The surface that the binder covers on its target, a GrpB family protein, is mixed in character. Nonpolar and aromatic side chains on strands and helices lie next to an acidic loop and a scattering of arginines and lysines. The binder is a minibinder of 72 residues that meets this surface mainly with its first helix and its C-terminal tail. Every structure and every outcome described here is a model's prediction, and none has been checked by experiment.

Target sequence: MATHNPVELVPYDPQWPQAFQRIRERLLALLPQALSIDHIGSTSIPGMMAKPLIDIDIVLPGLEHIEDATHKLLAEGYEPRGNRYDDDVWAFLSKGSVPAERVYLCPEGNGTHRNRLAFLDYLIAHPQAAADYAALKRRLAAEFRMDGDSYTAHKREFVDAIVARALAGDG

Starting binder sequence: MLSPRQRRLADLHFFQMALYRIRKRIEEEDLDPEVAEALRRIYDEGEEEFEELRGREEAYYFDSDYGYFSPL

In the starting model, the binder's helix 1 runs over target residues P80, W90 and F92 and the target helix that carries L63, E67, T70 and H71. The binder's tail, from about residue 59 onward, reaches target strand residues such as R102 and the helices that hold F119 and V159. Each mutant is compared with the baseline, the best design so far, and replaces it only if it is predicted to bind better.

The first mutant carries the substitutions L9E and R21Q, both in helix 1. In the baseline, L9 rests on target P80 and R21 lies along target L63. Here is the call for L9E with R21Q: predicted binding is down. E9 still touches P80, but Q21 has no lasting contact, and binder R5 loses its salt bridge with target E79. The shorter glutamine probably leaves L63 exposed. The baseline is unchanged.

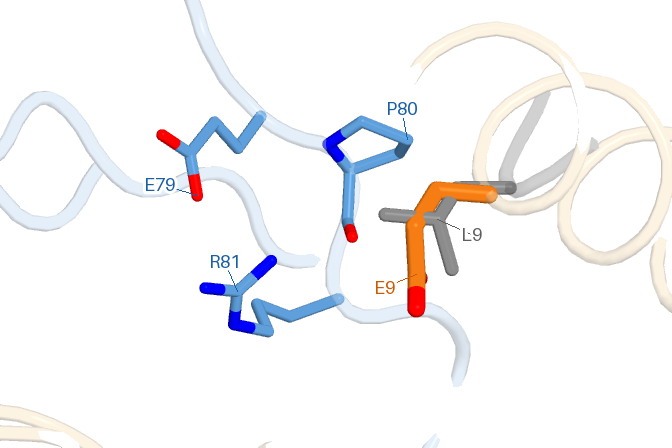
Close-up of L9E, with the old side chain gray, the new one orange and target residues E79, P80 and R81 blue. Dashes in these pictures mark polar contacts in a single prediction; the text goes by what most predictions agree on, which may be fewer bonds.

The next mutant combines F14A and M17Q in helix 1 with Y68F in the tail. F14 covers target T70 and H71, M17 touches E67 and W90, and Y68 lies on R156. For this variant, modelled affinity for the target falls relative to the baseline. A14 reaches nothing steadily and Q17 keeps only W90, while F68 moves to R81 and R84. The likely cause is the loss of nonpolar bulk from the helix, though the three changes are not separated. The baseline stands.

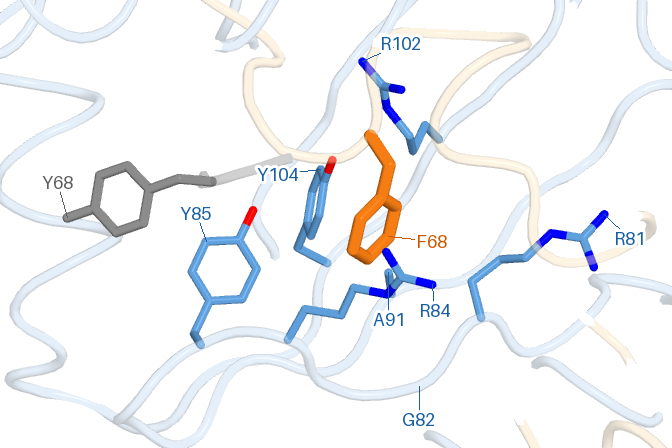
Close-up of Y68F, with the old binder laid onto the new pose, near target residues R81, R84, Y85 and Y104.

L9Q, Y61W and L72N come together next. L9 sits on target P80, Y61 only grazes R84, and L72, the last residue of the tail, lies among R116, F119, L120 and V159. Predicted affinity for this variant stays the same. Q9 keeps P80, W61 gains R81 and G82, and N72 holds F119 and V159 while its backbone adds a hydrogen bond to K155. The new contacts may offset the nonpolar ones lost at position 72. The substitutions are not carried forward.

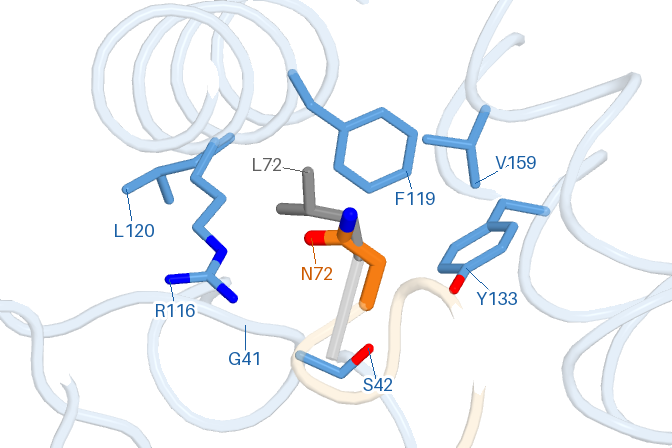
Close-up of L72N beside target residues R116, F119, L120, Y133 and V159.

Another mutant joins R21Y in helix 1 to D63E and F69W in the tail. R21 lies on target L63, D63 grazes R84 and D149, and F69 bonds to Y85 through its backbone. The mutant looks like a wash in the model. Y21 keeps L63 and E63 forms a salt bridge with R81, but W69 has no steady partner. The gain in charge pairing at 63 may balance the loss at 69. The baseline remains.

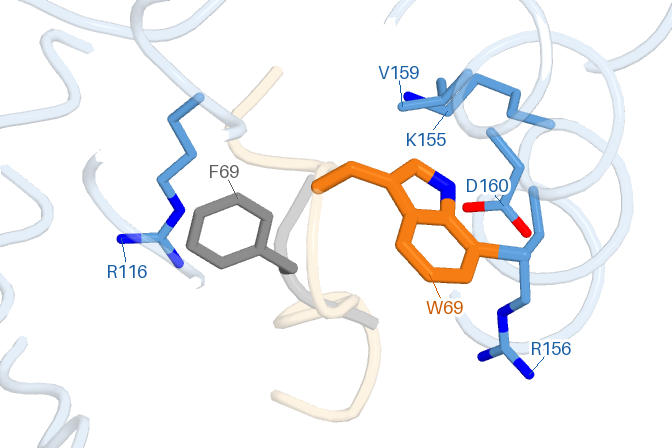
Close-up of F69W, with the old binder laid onto the new pose, near target residues R116, K155, R156 and V159.

Two tail residues turn acidic in the Y60E, L72E mutant. Y60 merely brushes target R81, whereas L72 has the nonpolar contacts already described and a backbone hydrogen bond to Y133. Here is the call for Y60E with L72E: predicted binding is flat. The binder settles in a shifted pose. E60 touches nothing steadily, E72 keeps F119 and V159 and adds backbone bonds to S42 and K155, and binder E58 pairs with target R84. These polar gains may compensate for lost packing. Neither substitution is kept.

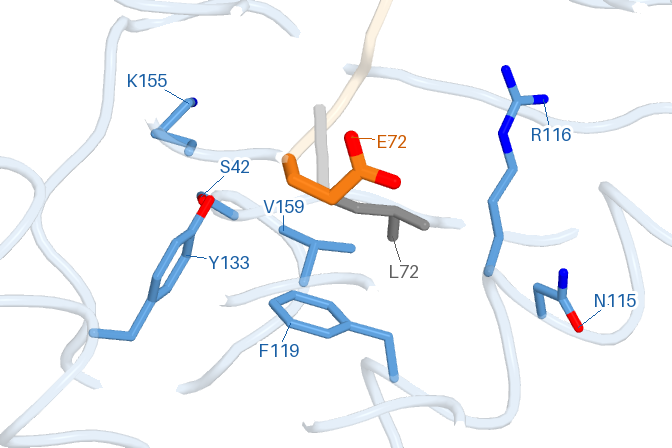
Close-up of L72E near target residues S42, R116, F119, K155 and V159.

R23Q and Y66F follow. In helix 1, R23 forms a salt bridge with target D86; in the tail, Y66 lies against L53, R102 and Y104. For this variant, expected affinity relative to the baseline stays level. Q23 loses its partner, while F66 keeps L53, adds K95 and bonds to K51 and R102 through its backbone. The salt bridge to D86 may therefore contribute little. The baseline does not change.

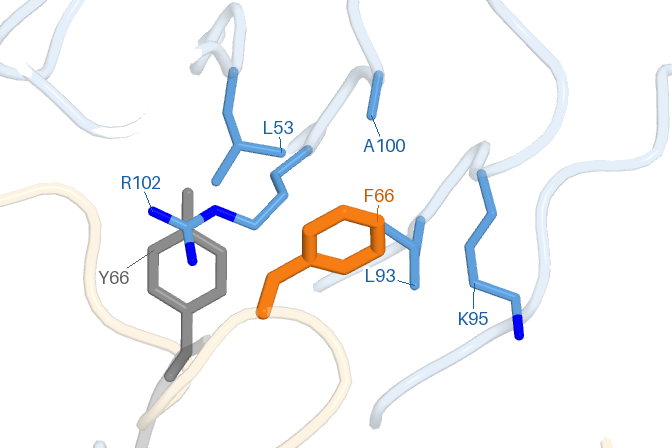
Close-up of Y66F, with the old binder laid onto the new pose, near target residues L53, K95 and R102.

The following mutant has M17I in helix 1 and Y61Q and F69Y in the tail. M17 spans target E67 and W90, Y61 grazes R84, and F69 has its backbone bond to Y85. Predicted affinity for this variant goes down. I17 keeps W90 but not E67, Q61 finds no steady contact, and Y69 only skims Y85 and R116. Contact thins at all three positions, which fits the result without singling one out. The baseline stays.

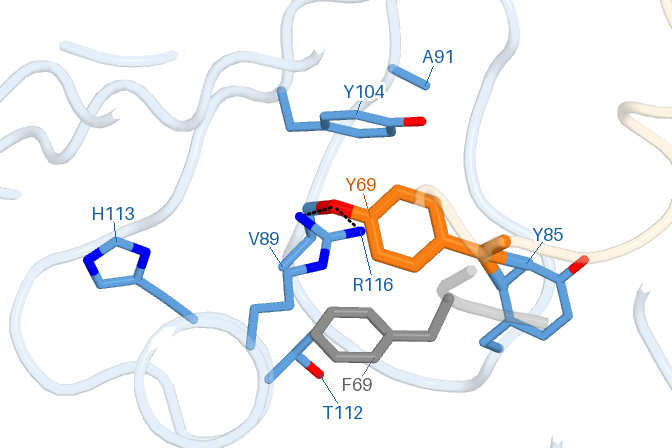
Close-up of F69Y near target residues Y85, Y104, T112 and R116.

Q16E, Y66G and L72F are combined next. Q16, in helix 1, touches target N83 and W90 and its side chain bonds to the N83 backbone. Y66 and L72 have the contacts given above. The mutant looks like an improvement by prediction. The pose shifts, E16 keeps its bond and contacts, and G66 gives up nearly all of its own. F72 lies on R116, F119 and V159, with backbone bonds to Y133 and K155. An aromatic ring probably suits this largely nonpolar site, but the trial does not isolate it. All three substitutions enter the baseline.

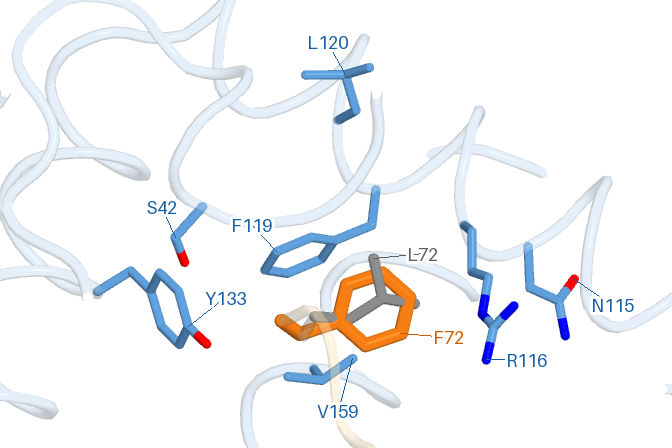
Close-up of L72F near target residues R116, F119, L120, Y133 and V159.

On this new baseline, the F62N, Y68R mutant changes two tail residues. F62 bonds to target R81 through its backbone, and Y68 now lies on T152. Here is the call for F62N with Y68R: predicted binding is flat. N62 loses the bond, and R68 only grazes T152. Y68 has a single modest contact in this pose, so there may be little to lose. Both substitutions are dropped.

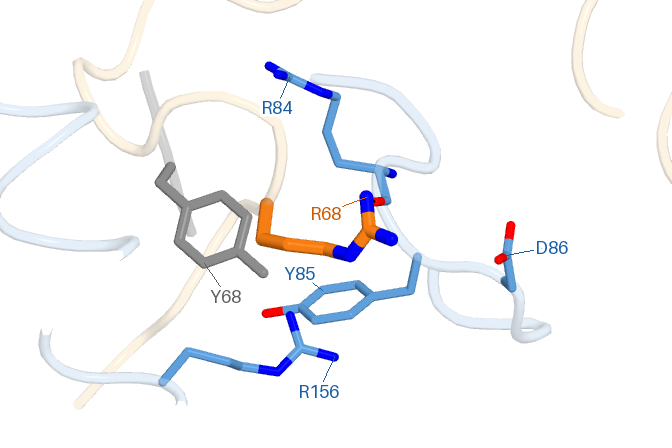
Close-up of Y68R, with the old binder laid onto the new pose, near target residues R84, Y85, D86 and R156.

R23K and P71N come next. R23 pairs with target D86, while P71, near the end of the tail, touches I40, D55 and R116 and shares a backbone-to-backbone hydrogen bond with S42. For this variant, predicted affinity relative to the baseline rises. K23 loses D86. N71 gives up I40 and R116 but keeps D55 and the S42 bond, and it adds a hydrogen bond to R102. The polar asparagine can make a side-chain bond that proline cannot, which may help. Both substitutions join the baseline.

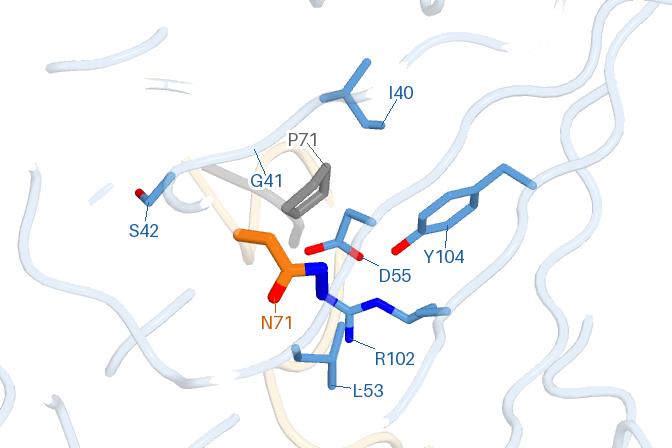
Close-up of P71N near target residues I40, S42, D55 and R102.

The next mutant pairs F14V with Y68S. In the current baseline, F14 covers target T70, H71 and L74, and Y68 touches Y85 and T112 and hydrogen-bonds to N115. Predicted affinity for this variant goes down by a large margin. V14 has no steady contact and S68 only brushes Y85. Both new side chains are probably too small to fill the space, though their shares cannot be told apart. The baseline holds.

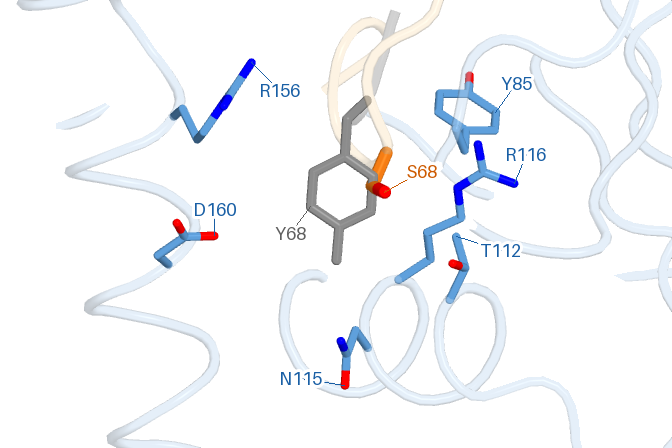
Close-up of Y68S near target residues Y85, T112, N115 and R116.

A10G, R21Y and F72T are tested together. A10 rests on target L74, R21 lies on L63 and pairs with D88, and F72 fills the site around R116, F119 and V159 while its backbone bonds to S42, Y133 and K155. This mutant looks like a step backward in the model. G10 barely reaches L74, Y21 keeps L63 and hydrogen-bonds to D88, and T72 retains only F119. Threonine's smaller size is a likely contributor. The baseline is kept.

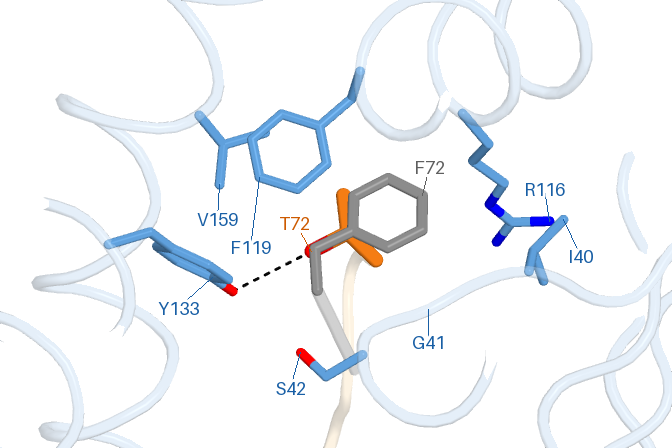
Close-up of F72T near target residues S42, R116, F119, Y133 and V159.

E16Q and R21E in helix 1 are joined by F62D in the tail. E16 bonds to the backbone of target N83 and touches W90, R21 holds L63 and D88, and F62 bonds to R81 through its backbone. Here is the call for E16Q, R21E and F62D: predicted binding is sharply down. Q16 keeps every listed contact, so position 16 offers no visible explanation. E21 keeps L63 but loses D88, and D62 loses its bond. Placing a negative charge near D88 is probably unfavorable. None of the three is adopted.

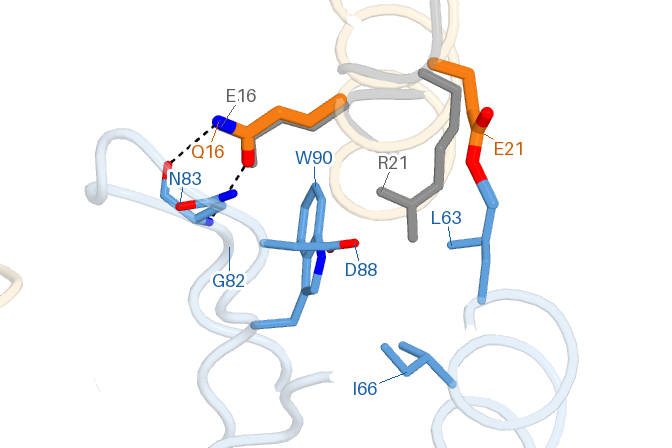
Close-up of E16Q and R21E near target residues L63, N83, D88 and W90.

The Y61Q, F69T mutant changes two aromatic tail residues. Y61 lies on target G82 and bonds to R84 through its backbone, and F69 rests on V159. For this variant, modelled affinity relative to the baseline falls. Q61 loses its contacts. T69 actually gains several, touching K155, R156 and V159 and bonding to T152 and K155. The contacts at 69 do not explain the decline, and the losses at 61 may matter more. The baseline persists.

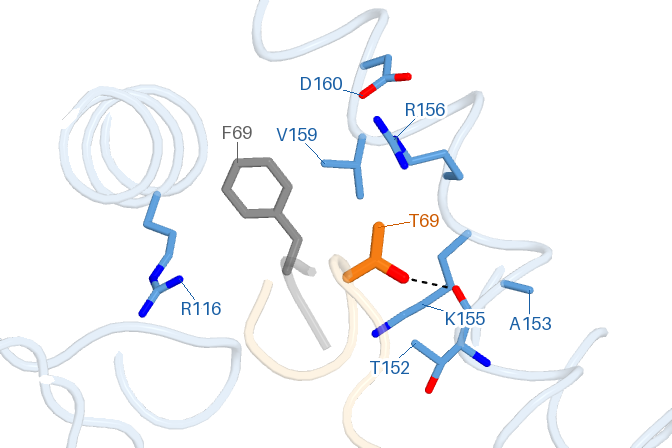
Close-up of F69T near target residues T152, K155, R156 and V159.

M17R, Y60F and S64G follow. M17 lies on target W90, Y60 on P80 and G82, and S64 bonds to K51 through its backbone. Predicted affinity for this variant goes down. R17 keeps W90 and forms salt bridges with E67 and D88, but F60 only grazes R81 and G64 bonds to N5 instead. Nearby, binder H13 loses its hydrogen bond to T70 and R21 its contact with L63. These losses may outweigh the added charge pairs. The baseline is retained.

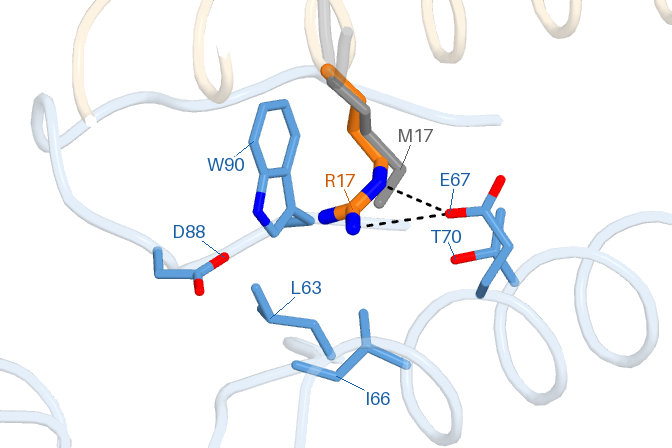
Close-up of M17R near target residues E67, T70, D88 and W90.

Next come H13L in helix 1 and G66H in the tail. H13 hydrogen-bonds to target T70 and touches P80, W90 and F92, while G66 has only fleeting contacts. The mutant looks like a step backward by prediction. L13 keeps T70, W90 and F92 but loses P80 and the hydrogen bond, and H66 gains R81 and R84. Leucine's side chain cannot hydrogen-bond, which may explain part of the drop. The baseline is unaltered.

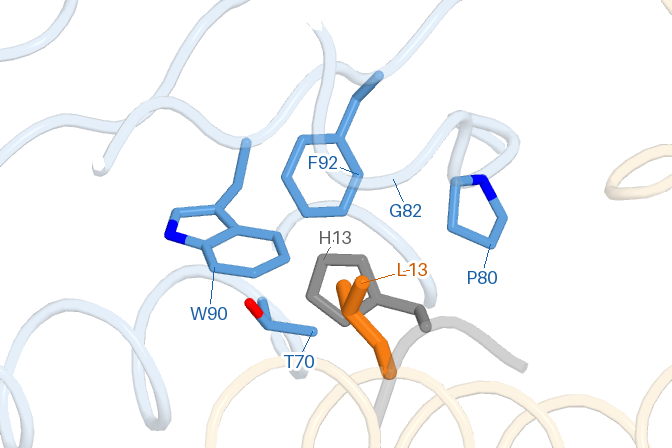
Close-up of H13L near target residues T70, P80, W90 and F92.

Y20F, Y60I and D65N make up another mutant. Y20, in helix 1, touches target D87, D88 and W90 and its side chain bonds to the D88 backbone. Y60 lies on P80 and G82, and D65 forms salt bridges with K51 and R102. Here is the call for Y20F, Y60I and D65N: predicted binding is down. F20 keeps its packing but not the bond, I60 only skims E79 and R81, and N65 loses both salt bridges. Removing a negative charge between two basic residues is a plausible cause. The baseline is not replaced.

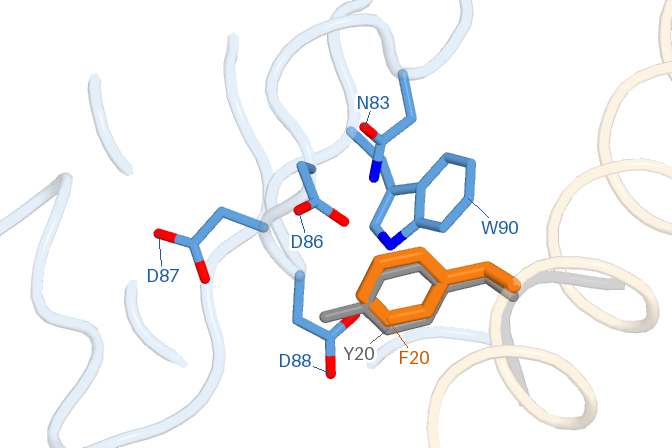
Close-up of Y20F near target residues D87, D88 and W90.

The R21S, S64F mutant alters one helix residue and one tail residue. R21 touches target L63 and pairs with D88, and S64 bonds to K51 through its backbone. For this variant, expected affinity relative to the baseline falls. S21 reaches neither partner, while F64 swaps the K51 bond for contact with L93. Serine is probably too short, and lacks the charge, to replace arginine. Neither substitution is accepted.

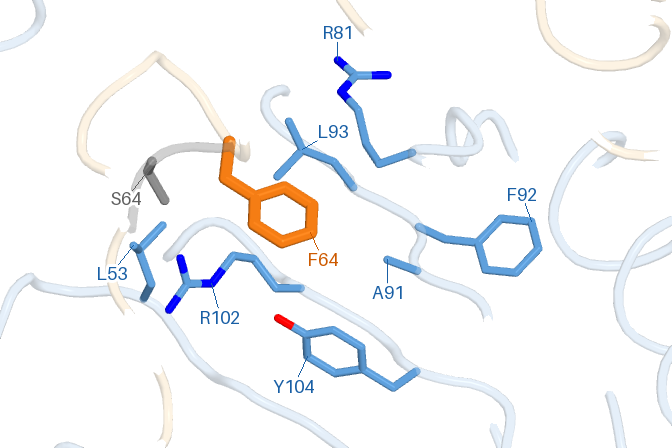
Close-up of S64F near target residues L53, F92, L93 and R102.

The best design overall is therefore the baseline set by R23K and P71N, which also carries Q16E, Y66G and L72F. It is predicted to bind far better than the starting design.

Final binder sequence: MLSPRQRRLADLHFFEMALYRIKKRIEEEDLDPEVAEALRRIYDEGEEEFEELRGREEAYYFDSDGGYFSNF

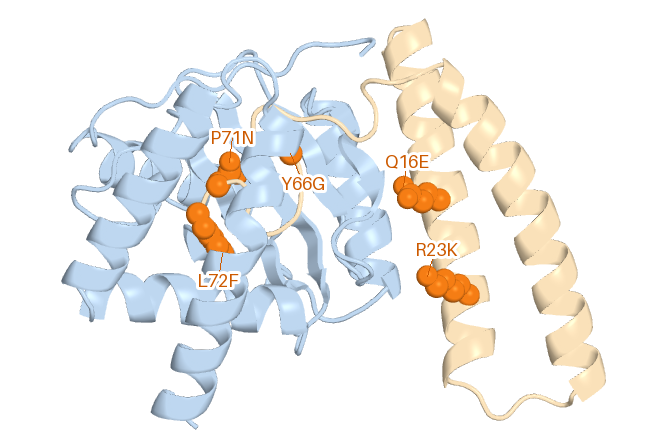
The whole final complex, with the target pale blue, the binder pale orange and the side chains that differ from the start shown as orange spheres.

Taken together, the predictions favor a binder helix that is nonpolar where it crosses the target's T70, H71, L74 and W90. Position 14 appears to need a large aromatic side chain, since alanine and valine both lose their contacts in mutants that decline. Methionine is favored at 17 over glutamine, isoleucine and arginine, and histidine at 13 over leucine. Position 21 favors a long side chain that covers L63, ideally a positive one that pairs with D88; glutamate and serine are best avoided, and tyrosine gives mixed results. Tyrosine at 20 can both pack and hydrogen-bond. Because these substitutions always come in combination, each preference is provisional.

In the tail, position 72 favors phenylalanine against F119 and V159. Asparagine and glutamate are tolerated in place of the original leucine, while threonine appears in a mutant that declines. Asparagine at 71 suits the polar surroundings of S42, D55 and R102, and aspartate at 65 suits K51 and R102. Tyrosine at 60, 61 and 68 is worth keeping in the final pose, whereas position 66 favors glycine over histidine. Some positions are more forgiving or harder to read: the salt bridge from 23 to D86 seems dispensable, and glutamate at 16 accompanies a gain although its contacts scarcely differ from those of glutamine. The main things to avoid are small side chains where the interface is filled by aromatic ones, and negative charge beside the acidic D88.